A surface made of helices on one side and a β-strand on the other sets a binder two chemical tasks at once. Hydrophobic side chains need partners of the right shape, while backbone amides and charged groups need hydrogen bonds to replace the water they give up. The site considered here, on a dynein heavy chain linker domain-containing protein from Opisthokonta, is such a surface, with aromatic loops nearby. Everything said below about structure or binding comes from computed predictions, and none of it has been measured.

The target sequence, which may be a single domain of the protein, is: MAMKLSPYYKQFEEDALAWEDKLNRINALFDVWIDVQRRWVYLEGIFTGSADIKHLLPIETSRFQGVSTEFLGLMKRVAKSPLVIDVLNIPNSQRQLERLADLLGKIQKALGEYLERERSSFPRQVIFEWPALYFVNVV

The starting minibinder, 65 residues long, is: GISPDIFEDPKVIAAFRELKARIERGEKMASARIENEKGIYRMTLIKEPSGDVFLMLILLKEYPN

Predicted starting complex, target first:
């Protein structure tokens, strides 16, 4: 009886390695996707919820609007292909997400630096009884 | 700028308490408009991921003496 293990075993091994690769690529993609989405949701609430922020930080608002256009576009493409594995077929999506993550990080840092620069150490803040509260006086 | 005495105004304290409650319920930014005898203001709370909260108070209109 001829051993048939070699052809079938090799095909099984090749299929298993291919699926392991796909799962690793999906993990990497969603790791960066989650980072982008967390930052985007946070900044979207700030940059669209206050007319004042647009006037105080016009450059950062413009950058955020550009990021939002790209991220919403990617979300629409993903919505057309709801199977998880099909997300891997969107060309350059991981590279795009990595760029968006970097841009969102810089925008968030600029917002934080603006707030820190403008904050006032104000003794009367004790009245509000909130230890992490900082006052920013903007005229 | 805005005088520190503004934080003794009951209207300002009431607005702050409302905005604080919204932040504690999970909002990352909350804003309110306040009018008193001195003018019209906008108060905004912004919560950073670190947990720090910034209070912005912007003078929109100053009433004459």
């Amino acid at each position: 009886m001829a051993m048939k293990l070699s052809p079938y075993y090799k095909q099984f091994e090749e299929d298993a390695l291919a699926w392991e690769d796909k799962l690793n690529r999906i993990n990497a993609l969603f790791d960066v996707w989650i980072d982008v989405q967390r930052r985007w949701v946070y900044l979207e609430g700030i940059f669209t919820g206050s007319a004042d922020i647009k006037h105080l930080l016009p450059i950062e608002t413009s950058r955020f609007q550009g990021v939002s256009t790209e991220f919403l576009g990617l979300m629409k493409r993903v919505a057309k292909s709801p199977l998880v594995i099909d997300v891997l077929n969107i060309p350059n999506s991981q590279r795009q997400l990595e760029r968006l993550a970097d841009l969102l990080g810089k925008i968030q840092k600029a917002l934080g630096e603006y707030l820190e620069r403008e904050r006032s150490s104000f003794p009367r803040q004790v009245i509000f009884e909130w230890p992490a509260l900082y006052f920013v006086n903007v005229v | 700028g805005i005088s520190p005495d503004i934080f003794e105004d009951p209207k300002v304290i009431a607005a702050f308490r409302e905005l604080k409650a919204r932040i504690e319920r999970g909002e990352k930014m909350a804003s309110a408009r306040i009018e008193n005898e001195k003018g019209i203001y906008r108060m905004t709370l912004i919560k950073e991921p670190s947990g720090d909260v910034f209070l912005m108070l912007i003078l929109l209109k100053e009433y004459p003496n």

The binder has two helices followed by three strands, and at the outset the modelling cannot place it reliably on the target. Each round alters the parent, meaning the best design so far, and is judged against it.

Round 1 makes p.Ile46Leu in the binder's second strand, and the predicted effect is negative. The substitution keeps the side chain's size and moves its branch point. Neither version docks convincingly, so there are no dependable contacts to explain the difference.

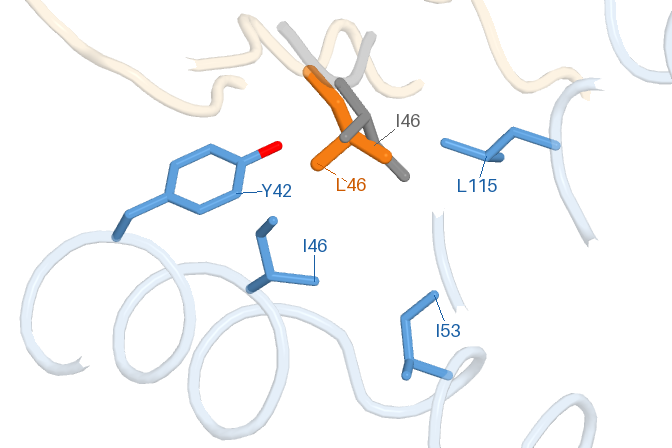
The binder's p.Ile46Leu is shown with target Tyr42, Ile46, Ile53 and Leu115, with the old side chain in gray, the new one in orange and target residues in blue. Dashes in these pictures mark polar contacts in a single prediction; the description keeps to bonds found in a majority of the models.

Round 2, p.Phe16Ile/p.Arg42Leu, gives a poorer predicted binder. The binder's second helix loses an aromatic ring and its second strand a positive charge. The placement remains uncertain, and the two effects cannot be separated.

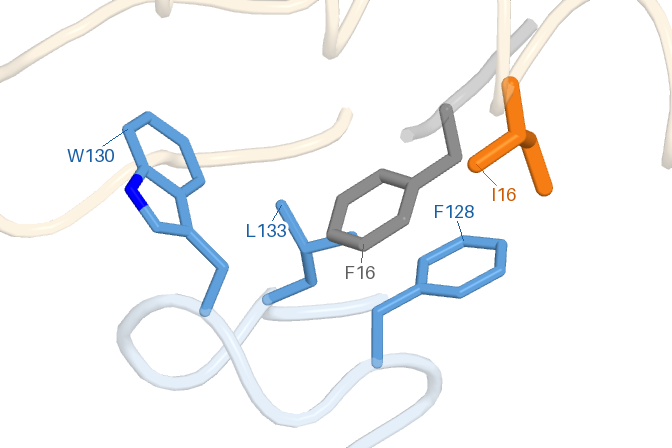
The p.Phe16Ile substitution is shown with target Phe128, Trp130 and Leu133.

In round 3, p.Met29Ser shortens a side chain in the first strand, and the modelled interface improves greatly. The binder now has a well-defined position, with its Ser29 against Ile46 and Gly49 of a target helix. Glycine lets a partner come close, and a small residue may ease that approach. With no reliable earlier complex to compare, however, we cannot conclude that methionine clashes. Ser29 is carried forward.

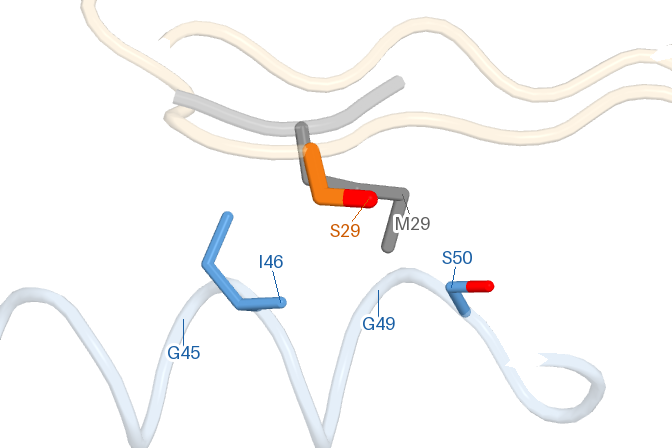
Target Gly45, Ile46, Gly49 and Ser50 are drawn around p.Met29Ser.

Round 4 puts p.Phe16Trp into the second helix and is expected to reduce affinity. The parent's phenylalanine meets target Phe128, Trp130 and Leu133, whereas tryptophan keeps the two aromatic partners and loses Leu133. The larger ring probably sits less well in this cluster.

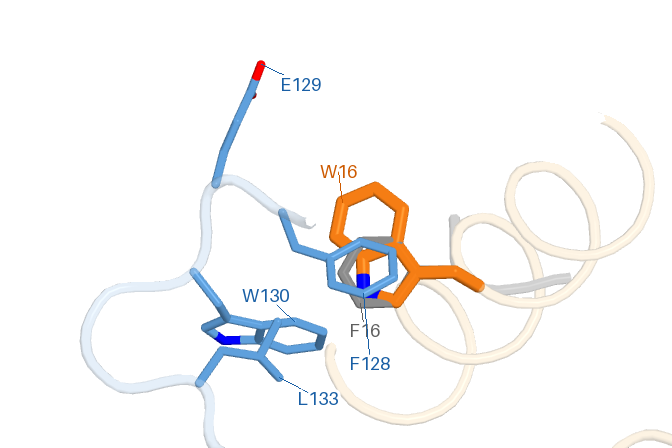
Here p.Phe16Trp appears beside target Phe128, Glu129, Trp130 and Leu133.

With p.Ala30Gln in the first strand, round 5 sees the modelled interface deteriorate sharply. Alanine only grazes target Gly49, and glutamine finds no lasting partner. Elsewhere, binder Ile46 trades target Ile53 for target Ile46, and binder Met56 picks up Ile53. The longer side chain may disturb how the sheet lies against the helices, since the direct contact seems too small to explain such a loss.

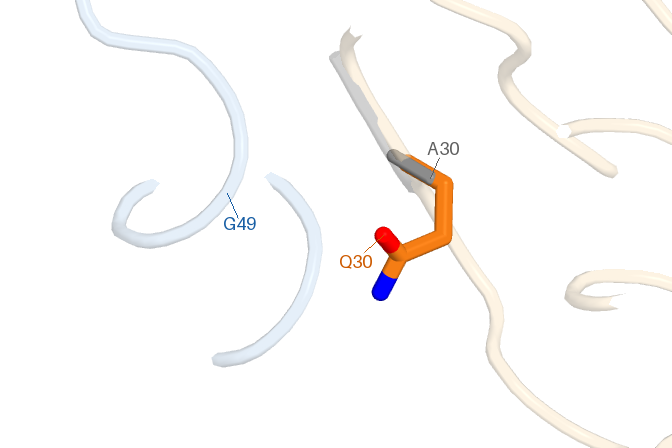
The view shows p.Ala30Gln with target Gly49.

Round 6 combines p.Gly1Ser/p.Leu57Phe, at the N-terminus and in the third strand, and is predicted to be harmful. Serine brushes target Val139, where glycine has no stable contact. Leucine lightly touches target Phe135, Val136 and Val138, and phenylalanine retains only the valines. Losing Phe135 could matter, but neither substitution is tested alone.

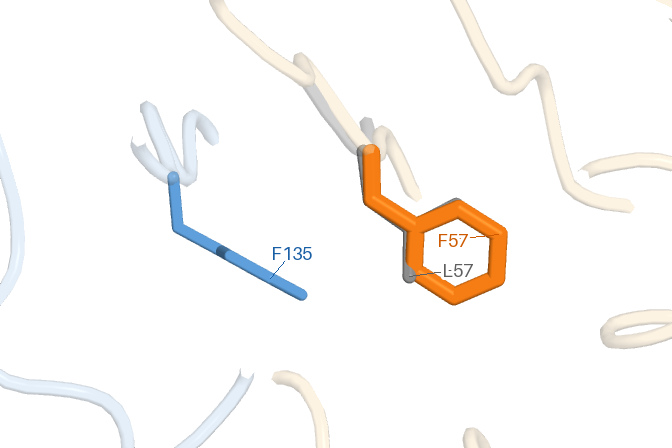
The p.Leu57Phe substitution is drawn next to target Phe135.

Round 7, p.Lys28Leu in the loop before the first strand, yields a much poorer predicted binder. Lysine lies against target Tyr42 and Ile46, while leucine reaches only Tyr42, and binder Leu55 loses target Phe128. New hydrogen bonds, from the binder's Ile2 backbone to target Asn137 and from its Ser29 to the target's Gly45 backbone, do not compensate, nor does contact between the two chains' Ile46 residues. Lysine's long methylene chain may offer a reach that leucine lacks.

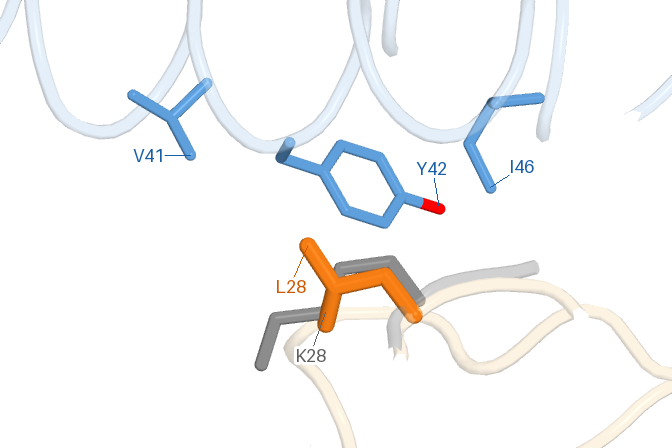
Target Val41, Tyr42 and Ile46 accompany p.Lys28Leu.

Round 8 introduces p.Glu48Leu in the second strand, which is expected to enhance affinity. Glutamate contacts only target Leu115, but leucine covers Leu111, Gly112 and Leu115. Binder Pro49 also gains target Gln108, although binder Leu55 loses Phe128. A glycine beside two leucines makes a shallow, nonpolar hollow on the helix, which plausibly suits a hydrocarbon better than a carboxylate. Leu48 joins Ser29 in the parent.

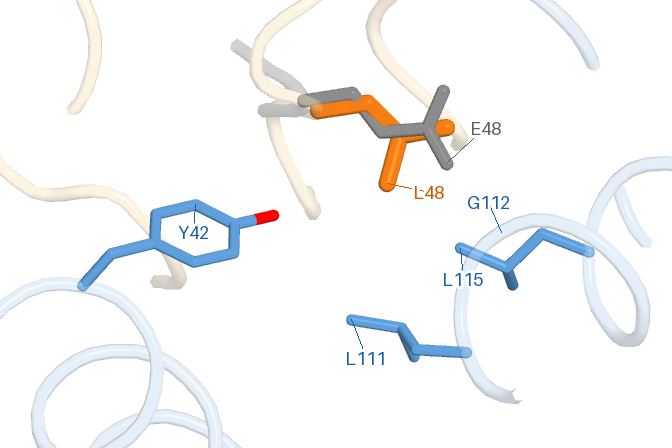
The p.Glu48Leu substitution is seen with target Tyr42, Leu111, Gly112 and Leu115.

In round 9 the same position undergoes p.Leu48His, with a negative predicted effect. Histidine gives up target Leu111 and Leu115 and only skims Tyr42 and Gly112. Binder Lys28 gains target Gly45 and binder Leu55 gains Leu133, but a flat, polar ring appears to be a poor replacement for leucine in the hollow.

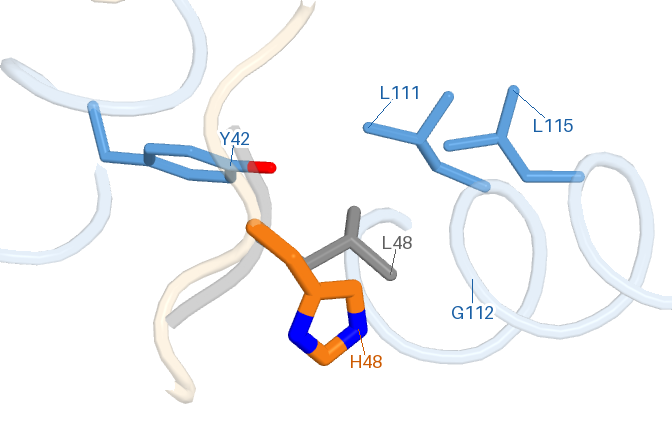
This view places p.Leu48His among target Tyr42, Leu111, Gly112 and Leu115.

Round 10 makes p.Asp52Val in the binder's third strand and is predicted to be very harmful. The aspartate rests on target Tyr134 and lies near target Glu116, so removing its charge might look like relief from repulsion. Yet the valine variant has no reliable placement at all. The contacts do not explain this; aspartate may support the turn leading into the strand.

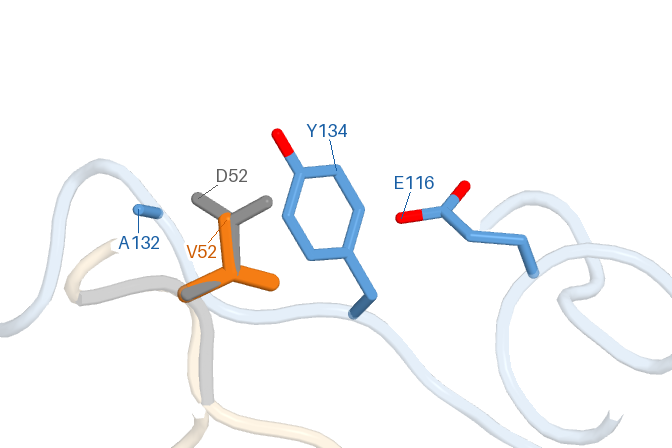
The p.Asp52Val variant is superposed on the earlier design's pose, with target Glu116, Ala132 and Tyr134.

For round 11, p.Met56Phe in the third strand, the modelled interface deteriorates greatly. Methionine touches target Leu56, Val136 and Val138. Phenylalanine keeps these and adds Ile53 and Leu115, while binder Ile46 loses its own contact with Leu115. The rigid ring may crowd a space that flexible methionine shares comfortably, so touching more residues need not mean fitting better.

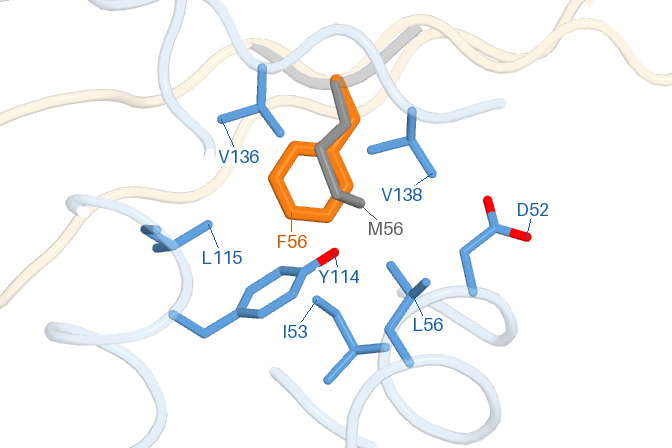
Around p.Met56Phe are target Asp52, Ile53, Leu56, Tyr114, Leu115, Val136 and Val138.

Round 12 changes the neighbouring residue through p.Leu55Phe and is expected to reduce affinity substantially. Leucine lies against target Phe135, and its backbone hydrogen-bonds to those of Tyr134 and Val136, pairing the two proteins' strands. Phenylalanine instead contacts Trp130 and Leu133 and keeps only the Tyr134 pairing.

The whole binder shifts. Its Ile46 gains target Ile46 and Gly49, and its Leu48 gains Tyr42, but its Phe16, Ile23 and Lys28 lose target Leu133, Trp130 and Tyr42, respectively. Extra bulk here seems to lever the paired strands partly apart.

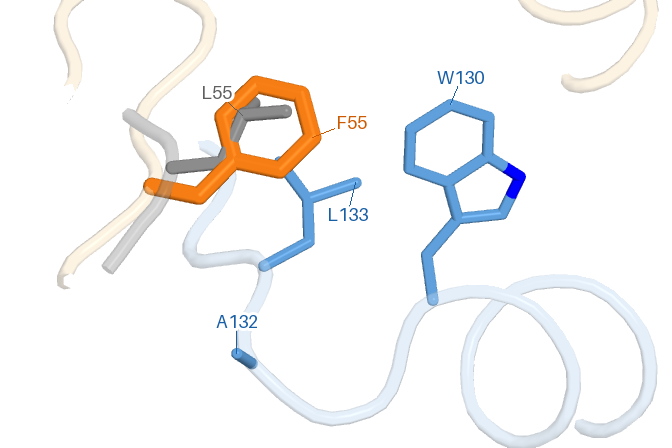
For p.Leu55Phe, the old binder is superposed on the new pose, with target Trp130, Ala132 and Leu133.

Round 13, p.Leu48Phe/p.Met56Ser, has a strongly negative predicted effect. In the parent, Leu48 covers the target helix around Gly112, and Met56 spans target Leu56, Val136 and Val138. The variant cannot be docked with confidence. Added bulk at one position, lost hydrophobic surface at the other, or both could be responsible.

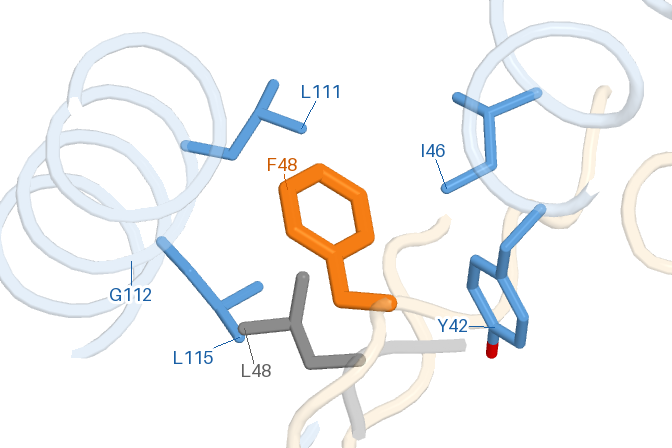
The p.Leu48Phe substitution is displayed with target Tyr42, Ile46, Leu111, Gly112 and Leu115.

In round 14, p.Leu57Val in the third strand is predicted to be harmless, though no real gain. Both side chains contact target Phe135, and valine also shows a backbone hydrogen bond with Val136. Valine is well suited to strands and apparently does the same job. The parent keeps leucine.

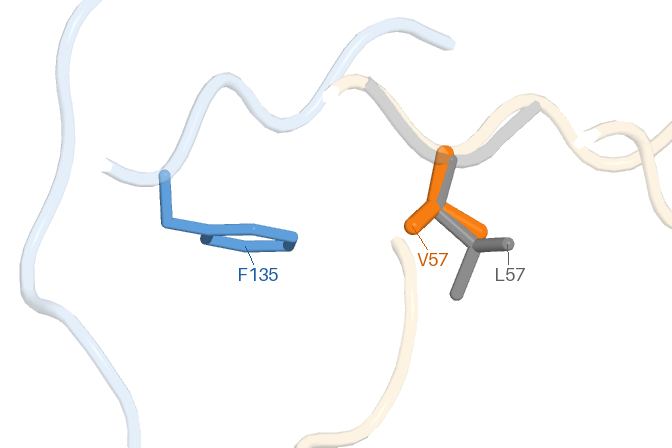
Target Phe135 is shown beside p.Leu57Val.

Round 15 applies the same exchange to the second strand, p.Leu48Val, and produces a poorer predicted binder. Leucine's packing against target Leu111, Gly112 and Leu115 dwindles to glancing contacts with Tyr42 and Leu115, and binder Phe54 loses target Arg119. Hydrophobicity alone seems insufficient here, with valine probably too short to reach the hollow.

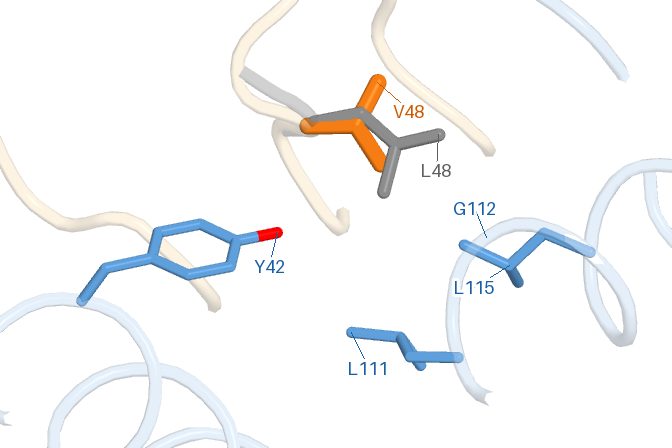
Target Tyr42, Leu111, Gly112 and Leu115 frame p.Leu48Val.

Round 16, p.Ile2Leu in the N-terminal loop, leaves predicted affinity about the same. Isoleucine brushes target Asn137, and leucine adds an equally faint touch on Phe122. Such peripheral contacts probably discriminate little between isomers, and Ile2 stays.

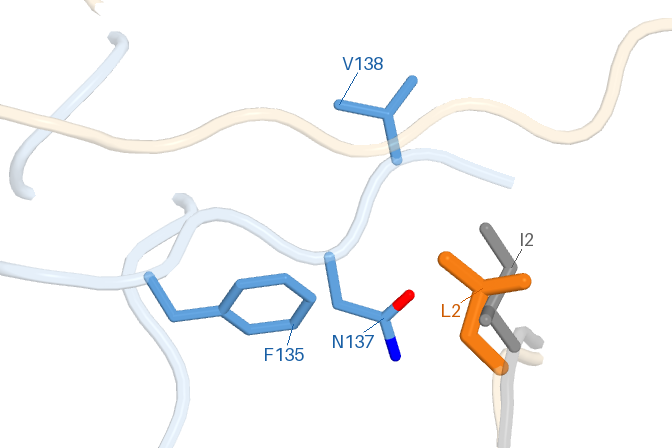
The p.Ile2Leu substitution appears with target Phe135, Asn137 and Val138.

Round 17 brings p.Pro4Arg/p.Phe54Tyr, in the first helix and third strand, and the modelled interface improves. Proline scarcely reaches target Pro123, whereas arginine lies against Phe122. Tyrosine preserves phenylalanine's packing with target Leu115, Arg119, Tyr134 and Val136, and turns the contact with Glu116 into a hydrogen bond. Binder Ile13 also gains target Phe128, the two Ile46 residues meet, and the binder's Leu48 backbone hydrogen-bonds to target Tyr42.

A hydroxyl beside a carboxylate and an arginine against an aromatic ring are both reasonable sources of the gain, but neither can be credited separately. Both substitutions pass into the parent.

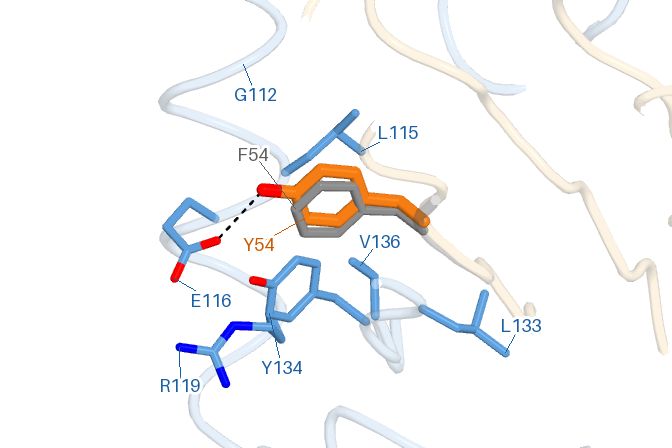
The p.Phe54Tyr substitution is drawn with target Gly112, Leu115, Glu116, Arg119, Leu133, Tyr134 and Val136.

In round 18, p.Leu57His in the third strand is predicted to be harmful. In this parent, leucine contacts target Phe135 and pairs through its backbone with Val136 and Val138. Histidine holds none of these. Binder Lys28 gains target Ile46, but binder Ile46 loses that same residue, Leu55 loses target Leu133, and Leu48 loses its bond to target Tyr42. An aliphatic side chain on Phe135 may help keep the backbone in position for pairing.

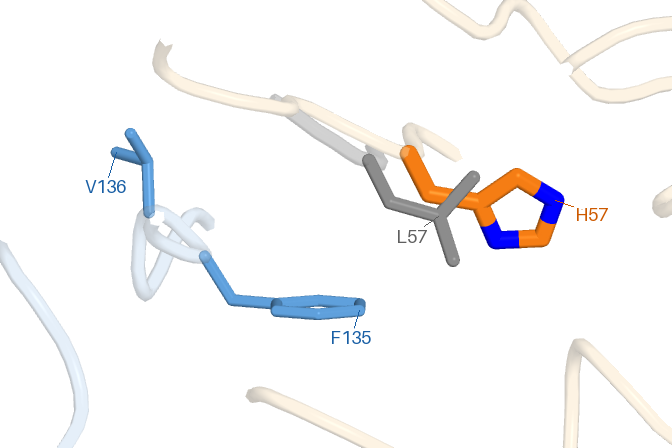
Target Phe135 and Val136 are shown with p.Leu57His.

Round 19 restores the first strand's original residue with p.Ser29Met, and the predicted effect is neutral. Methionine keeps serine's contacts with target Ile46 and Gly49 and adds Ser50. The hydrogen bonds from binder Ser31 to the target's Gly49 backbone and from the binder's Leu48 backbone to target Tyr42 disappear, as does the contact between the two Ile46 residues. Serine's large early benefit therefore depends on context, perhaps because the later substitutions now hold the binder in place. The parent retains Ser29.

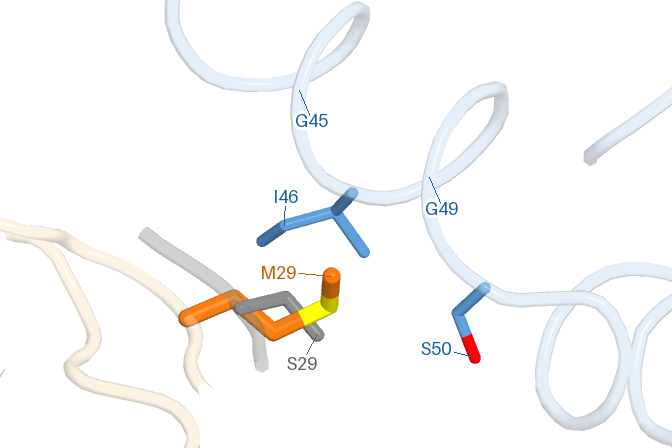
The view shows p.Ser29Met with target Gly45, Ile46, Gly49 and Ser50.

The best design overall is the one from round 17, carrying p.Pro4Arg/p.Met29Ser/p.Glu48Leu/p.Phe54Tyr. It is a far better predicted binder than the starting design and has a confidently modelled interface.

Its sequence is: GISRDIFEDPKVIAAFRELKARIERGEKSASARIENEKGIYRMTLIKLPSGDVYLMLILLKEYPN

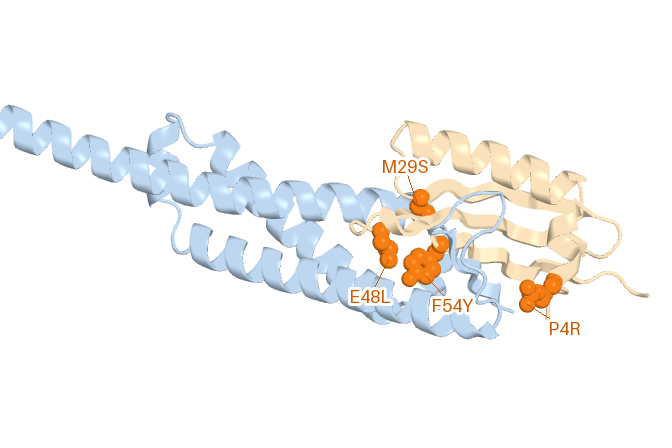
The whole final complex is shown with the target in pale blue, the binder in pale orange and the side chains that differ from the start as orange spheres.

The predictions favor a binder whose third strand pairs with the target's strand, through the backbones of binder Val53, Leu55 and Leu57 and target Tyr134, Val136 and Val138. Along that binder strand they prefer aspartate at 52, leucine at 55, flexible methionine at 56 and an aliphatic residue, leucine or valine, at 57. Position 54 carries an aromatic ring between the target's helix and strand, and tyrosine there, able to bond to target Glu116, is favored together with binder Arg4.

Facing the target's helices, the models prefer leucine at binder position 48 over charged, polar or shorter alternatives. They also favor a long lysine at 28 and a small alanine at 30, while serine at 29 helps greatly in the starting background and little in the final one. In the final model, binder Ile46 adds hydrophobic packing and binder Arg42 forms a salt bridge with target Asp52. On the other flank, phenylalanine at binder position 16 suits target Phe128 and Leu133.

The predictions argue against extra bulk at binder positions 16, 30, 55 and 56, against histidine at 48 or 57, and against exchanging binder Lys28 or Asp52 for a branched hydrophobic residue. They favor added hydrophobic surface where its length and shape fit the target and the strand pairing stays intact.